# Shaping a minibinder for a nuclear transport factor 2 family protein

The target is a nuclear transport factor 2 family protein from Lachnoclostridium, possibly a single domain of it, and the binder is a 75-residue minibinder. All structures and binding effects here come from computation, and none has been measured.

Target sequence: MLHTFIKDYYNTISFDRVEEWKEEALRDFFVRNAILFEYKDGIYHRKTIEEYVSEFTSLIKFHPECFEKGFQEKQVSVKIIENDIGMLVSSEYEKCYRISGKEIKEYGINNMSIVKEEGILKIACLIC

Starting design: MKIRIDRKRNRLLVDGKEISFYAEPFLGSGYILHGGSVNVKIEGKRYHFEHLIDLVLFLFDYLDIKSDPVTVEII

Folding the sequences together gives this model.
């Protein structure tokens, strides 16, 4: 179930055309009070899920040249630690998009803390 | 043409040919427009970019890329 959850997460953030982006679907992967940390200017900035999704929506809306042929993010590898407290996931990803006909492949890591909320898997913390 | 930007190993490759490249330490990956500042040294000269996409767009001009297809790998 956890592998399917992570695969579905990557499929949801991916789109073939900017008009297909659905921020509500991405928000459903997170608990309401989820915490995200993004590295910027030498420090990790804490963000809410609303800030995270809104910033990505703004990026897609105001920089369509970065997404001429959509945006794909897929898992390259995954390490999972599961115990009584929850699930820790370290997932290597590949992002693929095009700018002016040039293919960009970007590699990185998503570290996720995953919990069950009323029996449903949700991301409680994302570090990227 | 294939461009490979490896910030962890300080390598910039254009069709396998190495171009002098150094990236200041970078934590996290961020999104292409929301990542932290990118500070690099390319062929002896220092550059500062607000976002990773700015480095990529700079390289398209710097390398005078006119033809397709081009693949850029970023690590």

The starting binder meets the target in three places. A loop running from F26 to S37 lies across target residues including Y39, Y52, L59 and Y97. The binder's first helix sets I53 and L57 against target I99, and F60 against target K102. Its last strand pairs with target E103 to Y107 through the backbones of V70, V72 and I74.

Each variant is built on the running best and compared with it.

## The loop's flank and the paired strand

The predicted call for P25G is that binding is up. Loop residue P25 only grazes target Y39, and the glycine only grazes target D41. Elsewhere, binder Y31 gains contact with target L59, while I53 loses target C66. Glycine frees a backbone that proline restrains, which may let the loop settle better. This variant becomes the running best.

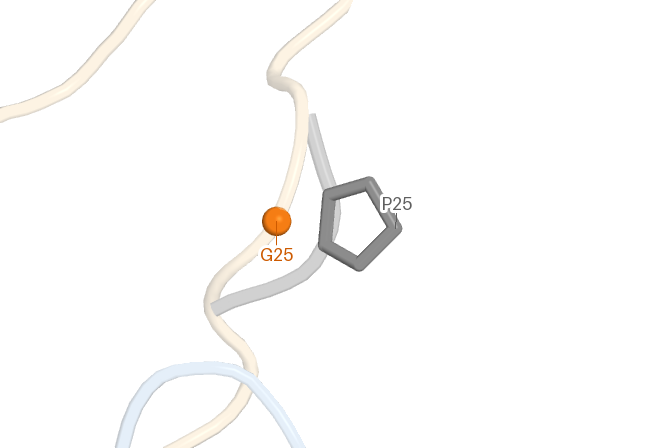
P25G, with the old binder laid onto the new pose and no target residue near enough to draw; close-ups show old side chains in gray, new ones in orange and target residues in blue. Dashes in these pictures mark polar contacts in a single prediction; only those that persist from model to model count as bonds in the text.

After E50K, the predicted affinity is about the same. Neither side chain at this loop position has a lasting contact with the target, which probably explains why reversing the charge matters so little. E50 stays.

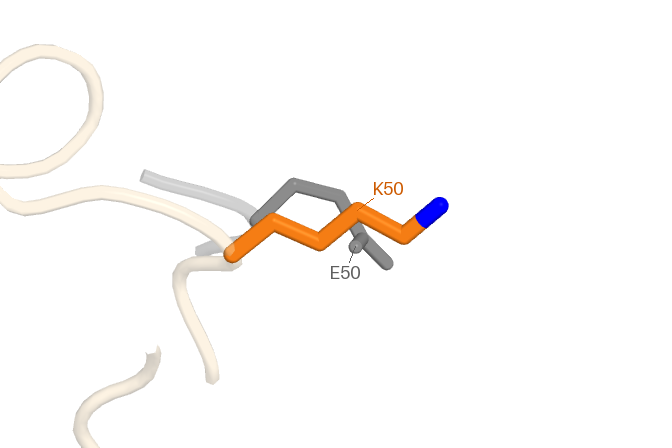
E50K, with no target residue close enough to show.

What V70Y produces is weaker predicted binding. On the binder's strand, V70 rests against target K102 and makes a backbone hydrogen bond with target E103. With tyrosine, the complex cannot be placed reliably. The larger side chain may not fit where the strands meet, so valine stays.

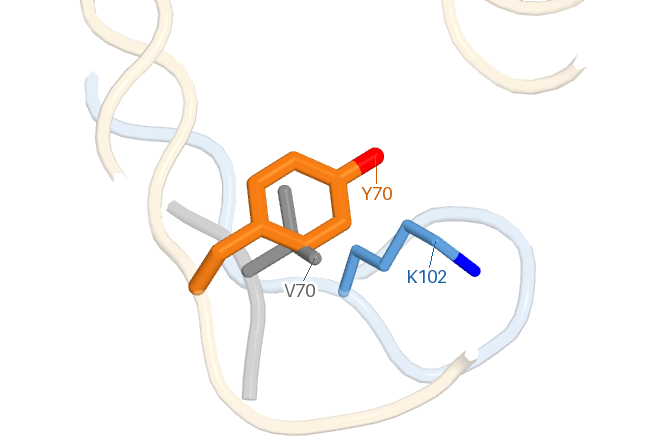
V70Y beside target K102.

I74E renders the binder far less potent in the prediction. I74 pairs through its backbone with target K105 and Y107 and leans on target E106, whereas the variant has no dependable pose. Giving up hydrophobic bulk is a plausible cause, perhaps worsened by a negative charge beside E106. The mutation is dropped.

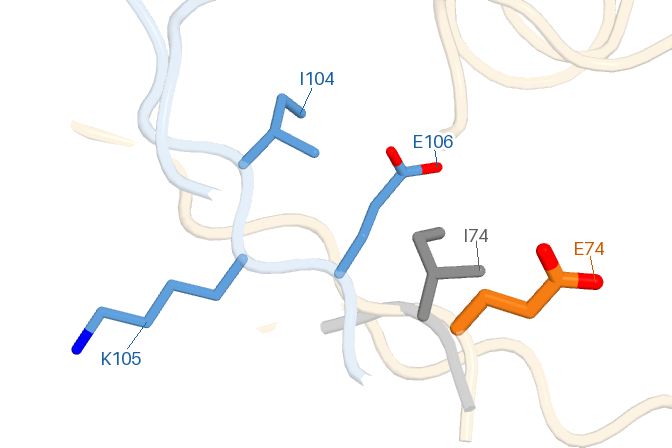
I74E laid onto the earlier design's pose, with target I104, K105 and E106.

## The middle of the loop

G28S+Y31S+H34K+V56I is classed as affinity-enhancing in the prediction. Where H34 lay against target E55 and L59, K34 keeps L59, forms salt bridges with target E38 and E55, and adds a backbone hydrogen bond to target K40. Lysine suits this acidic spot, although the positive target K47 is also close.

S31 gives up the tyrosine's contacts with target F56, L59, F71 and K95 but still hydrogen-bonds to target E106. S28, like the glycine, only skims the surface. On the helix, I56 reaches target I99, which valine did not, and binder I53 and I74 pick up target H63 and I104, respectively. No single mutation can take the credit, and all four enter the running best.

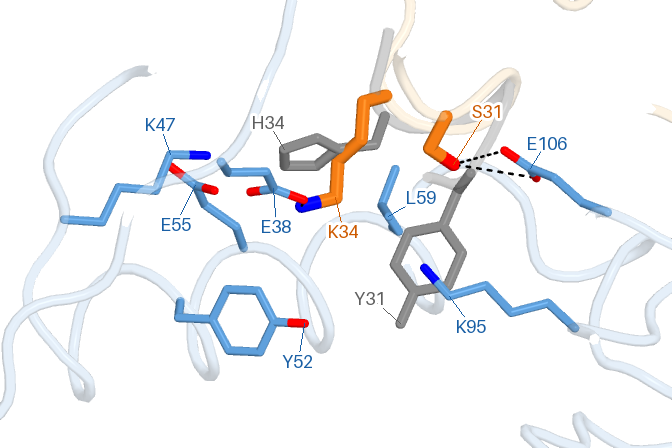
H34K and Y31S among target E38, K47, Y52, E55, L59, K95 and E106.

For G30K+K34W+G35D+V70W, the computed call is that binding is sharply down. K30 reaches target Y52 and C128, which glycine did not, and D35 stays marginal. W34 lies against target F56 and L59 but forfeits the salt bridges. W70 loses the backbone bond to target E103, and the helix loses contacts with target H63 and I99. These losses seem to outweigh the new contacts, and the set is discarded.

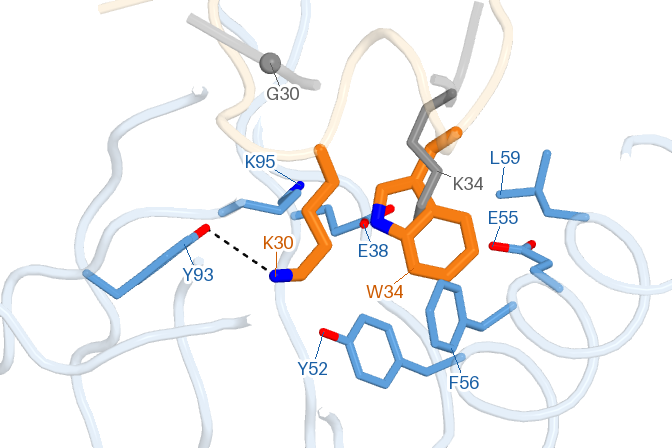
K34W and G30K with target E38, Y52, E55, F56, L59, Y93 and K95.

After S29I+I32L+K34T+V70I, the predicted affinity is much lower. Formerly peripheral, position 29 now meets target L59, F67 and Y97, while L32 trades a backbone bond to target E106 for contact with L59. T34 cannot make the lysine's salt bridges, and I70 lacks the backbone bond to target E103. Again, added hydrophobic contact appears not to replace lost polar pairings. Nothing carries forward.

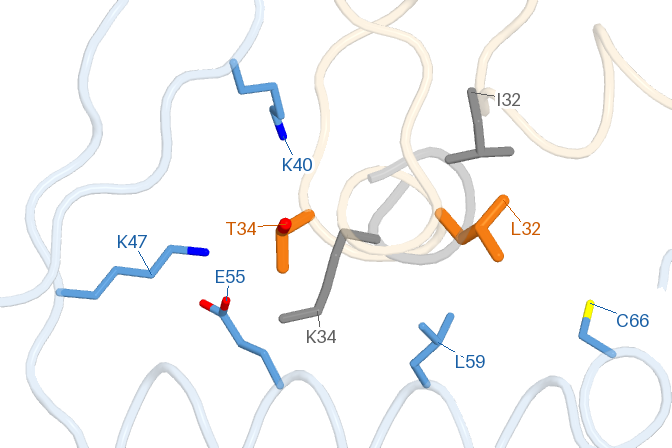
K34T and I32L, with the old binder laid onto the new pose, near target K40, K47, E55, L59 and C66.

I32M+L33R produces weaker modelled binding and a shifted pose. L33 had rested in the hydrophobic patch formed by target L59, F67 and Y97. Arginine turns instead to target E38, and binder K34 loses its own salt bridge there. M32, whose predecessor made a backbone bond to target E106, takes over the patch. A charged residue probably fits poorly in leucine's place, though the pair is not separated. Both are dropped.

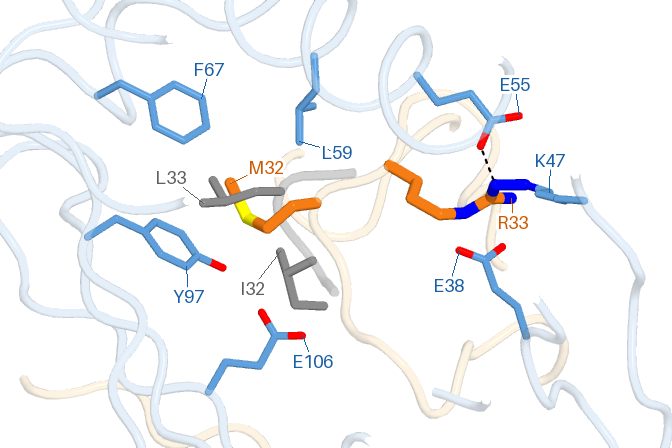
L33R and I32M, with the old binder laid onto the new pose, among target E38, K47, E55, L59, F67, Y97 and E106.

K34M+V72I is predicted to render the binder less potent. I72 keeps the valine's strand pairing and its contact with target I104. M34 abandons the salt bridges for target L59, F67, F71 and Y97, and as the pose shifts, binder L33 loses L59 and F67. Methionine may be competing for the leucine's site. The running best is unchanged.

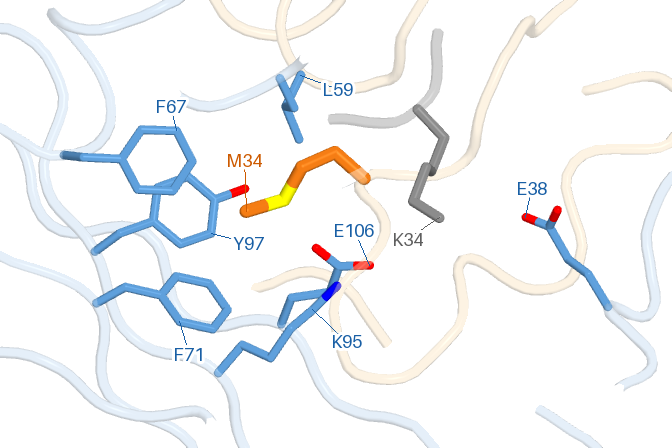
K34M with target E38, L59, F67, F71, K95, Y97 and E106.

G30S+D68E falls in the affinity-enhancing class, as computed. G30 only brushed target Y39 and E106, whereas serine hydrogen-bonds to the backbone of Y39. Loop position 68 stays clear of the target with either acid. The small hydroxyl is the more visible explanation, but it is not tested alone. Both mutations join the running best.

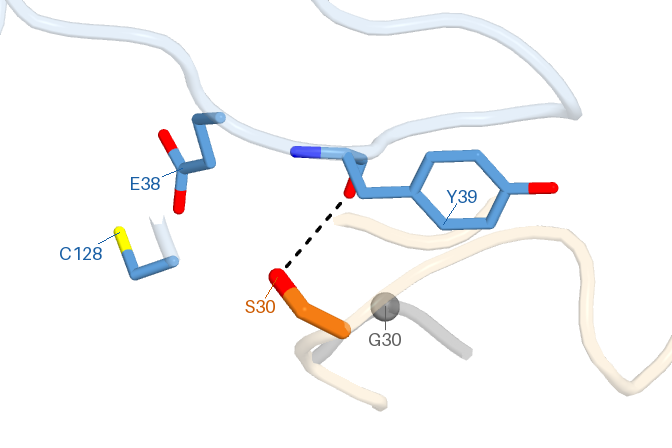
G30S near target E38, Y39 and C128.

## The helix and its neighbors

The call for L52G+S67N is that predicted binding is up. Neither helix position 52 nor loop position 67 holds a steady contact with the target, before or after. Elsewhere, binder S30 gains a hydrogen bond to target E38 and S31 regains one to target E106, while binder R7 loses a salt bridge with E106. The effect is presumably indirect, since contacts at the mutated sites do not explain it. This variant is the new running best.

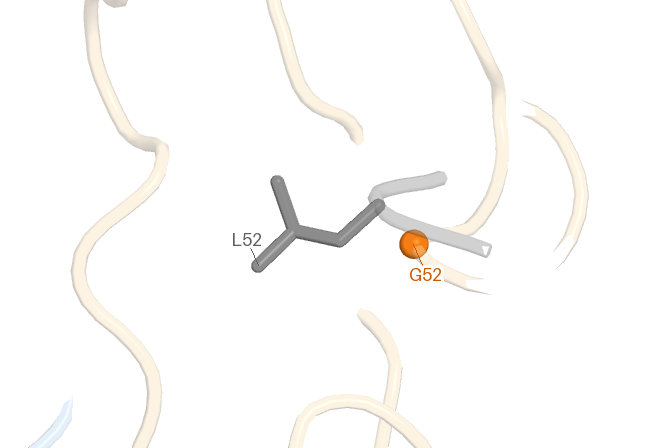
L52G, with no target residue within drawing range.

After L27I+V70L, the modelled affinity is lower. Loop position 27 loses only a faint touch on target Y39. L70 still meets target K102, but the backbone bond to target E103 is gone, as is binder T71's contact with that residue. As with the other replacements at 70, anything larger than valine seems to disturb the pairing. The pair is set aside.

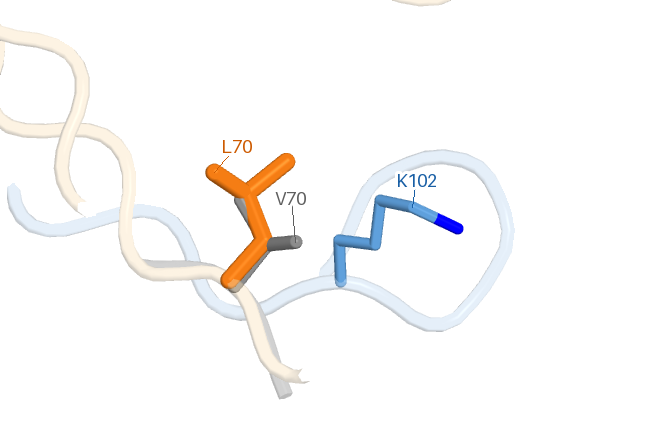
V70L against target K102.

What S30L+F60Q produces is far weaker predicted binding. Leucine gives up S30's hydrogen bond to target E38 and its backbone bond to target Y93. On the helix, F60 had covered target I99, S100 and K102. Glutamine keeps only K102, to which it hydrogen-bonds, and binder I56 and L57 also come off I99. The loop and the helix both lose anchors, so either mutation could be responsible. Neither is kept.

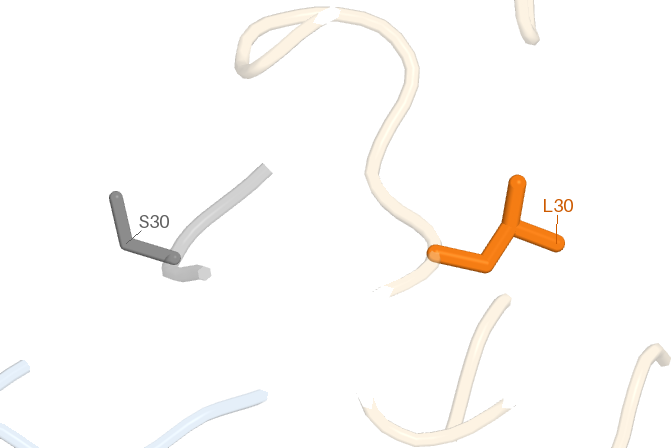
S30L, with the old binder laid onto the new pose and no target residue near enough to draw.

R11K leaves the binder about as potent as before in the model. This swap on the binder's second strand preserves the charge, and neither residue engages the target steadily. R11 stays.

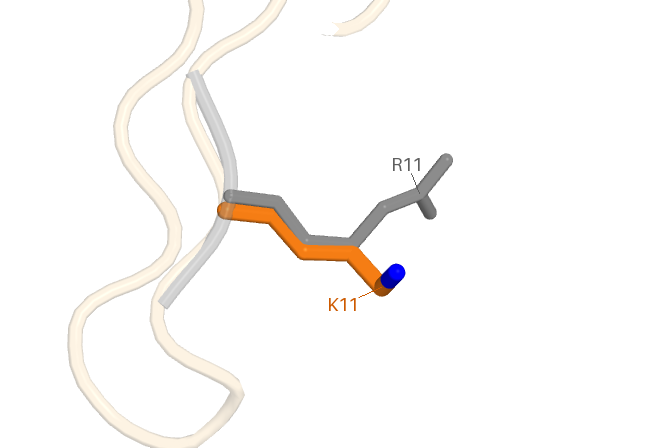
R11K, with no target residue close enough to appear.

I32K+L33M+F60L+I74V is classed as strongly affinity-reducing in the prediction. Beforehand, I32 meets target E106, L33 fills the hydrophobic patch, F60 covers target I99 and I74 lies along the target strand. The variant yields no trustworthy pose, so its contacts cannot be read. Altering all three contact regions together may be too much, even with mostly conservative swaps. The set is discarded.

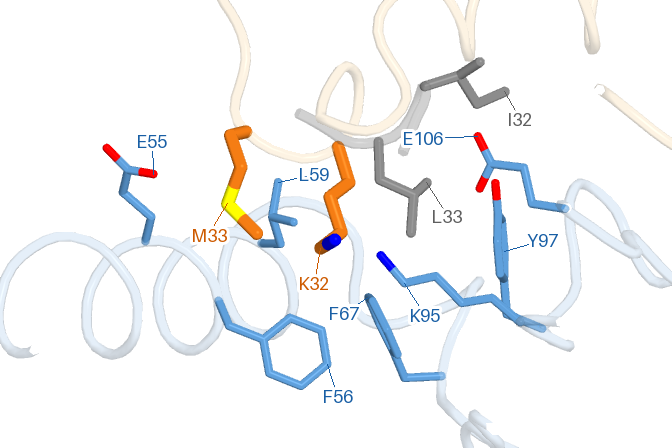
L33M and I32K laid onto the earlier design's pose, with target E55, F56, L59, F67, K95, Y97 and E106.

## The rim of the interface

For G35A+H51S, the predicted call is that binding is essentially flat. G35 only skims target K40, and H51 only skims target H63. Their replacements make no lasting contact, which suggests these loop positions contribute little. The running best stands.

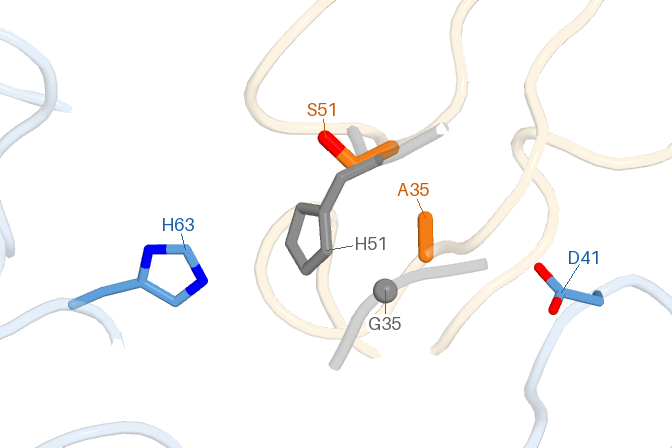
G35A and H51S with target D41 and H63.

After I65T, the computed affinity is much lower. I65, in the loop following the helix, hardly reaches target K102, yet the threonine variant has no reliable pose. So light a contact does not explain the drop. The isoleucine may instead support the binder's own fold, and it is retained.

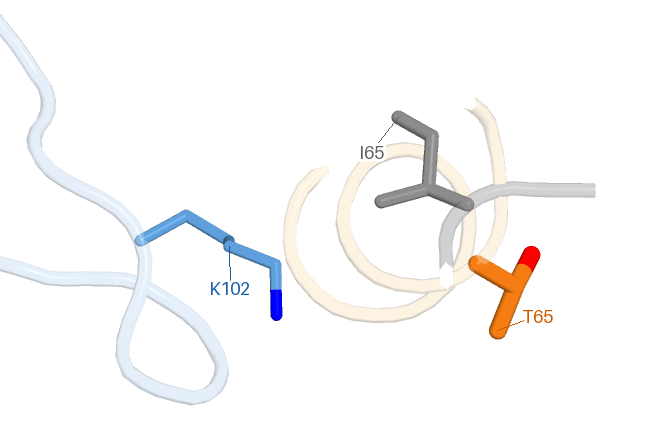
I65T laid onto the earlier design's pose, beside target K102.

S28D produces roughly unaltered predicted binding. Serine only brushes target Y39 and K40, while aspartate lies against target D41 and G42 and pairs with their backbones. Binder K34, meanwhile, ends up near the like-charged target K95. That repulsion, or placing an acid beside D41, may offset the new bonds. S28 stays.

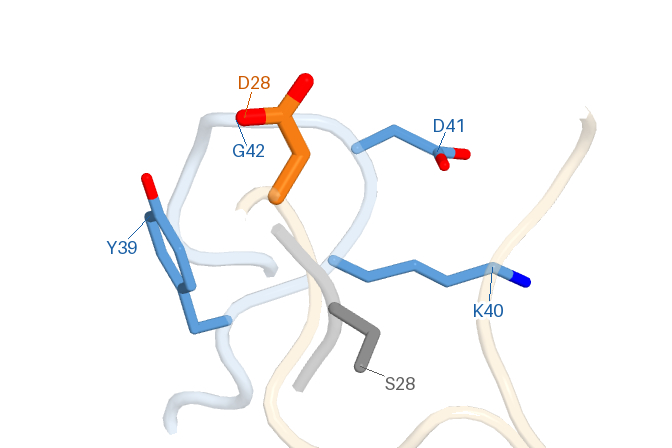
S28D with target Y39, K40, D41 and G42.

## What the target wants

The best design overall is the one reached with L52G+S67N. It carries P25G+G28S+G30S+Y31S+H34K+L52G+V56I+S67N+D68E, has a confidently modelled interface, and is predicted to bind far better than the start.

Final design: MKIRIDRKRNRLLVDGKEISFYAEGFLSSSSILKGGSVNVKIEGKRYHFEHGIDLILFLFDYLDIKNEPVTVEII

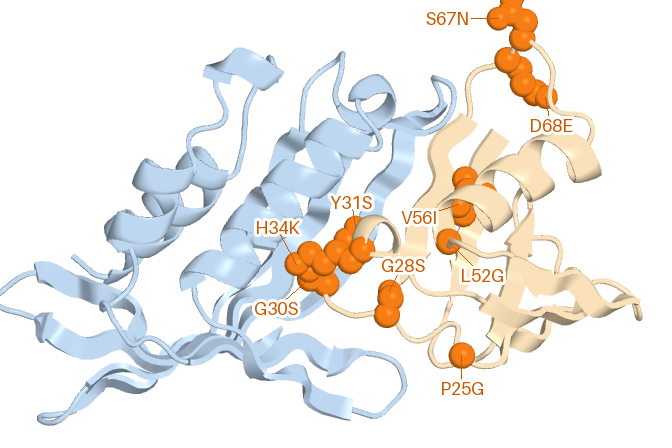
The whole final complex, with the target in pale blue, the binder in pale orange and the side chains that differ from the start as orange spheres.

In the binder's loop, the predictions favor polar residues around a hydrophobic anchor. Serines at 30 and 31 hydrogen-bond to target E38 and E106, and I32 also holds E106. L33 fills the patch of target L59, F67 and Y97, and K34 pairs with target E38. These preferences come mostly from combined mutations, so individual contributions remain uncertain.

On the helix, they favor hydrophobic I53, I56, L57 and F60 gathered around target I99. Along the strand, they favor V70, T71, V72 and I74 lying against target K102 to Y107 with the backbone pairing intact. Behind the interface, glycine at 25 and isoleucine at 65 are preferred despite making little contact.

The changes to avoid, on these predictions, are anything larger than valine at 70, an acid at 74 and threonine at 65. Variants with a long side chain at 30, a charge at 33, an uncharged residue at 34 or a replacement for F60 also fare worse, even when they add contacts elsewhere.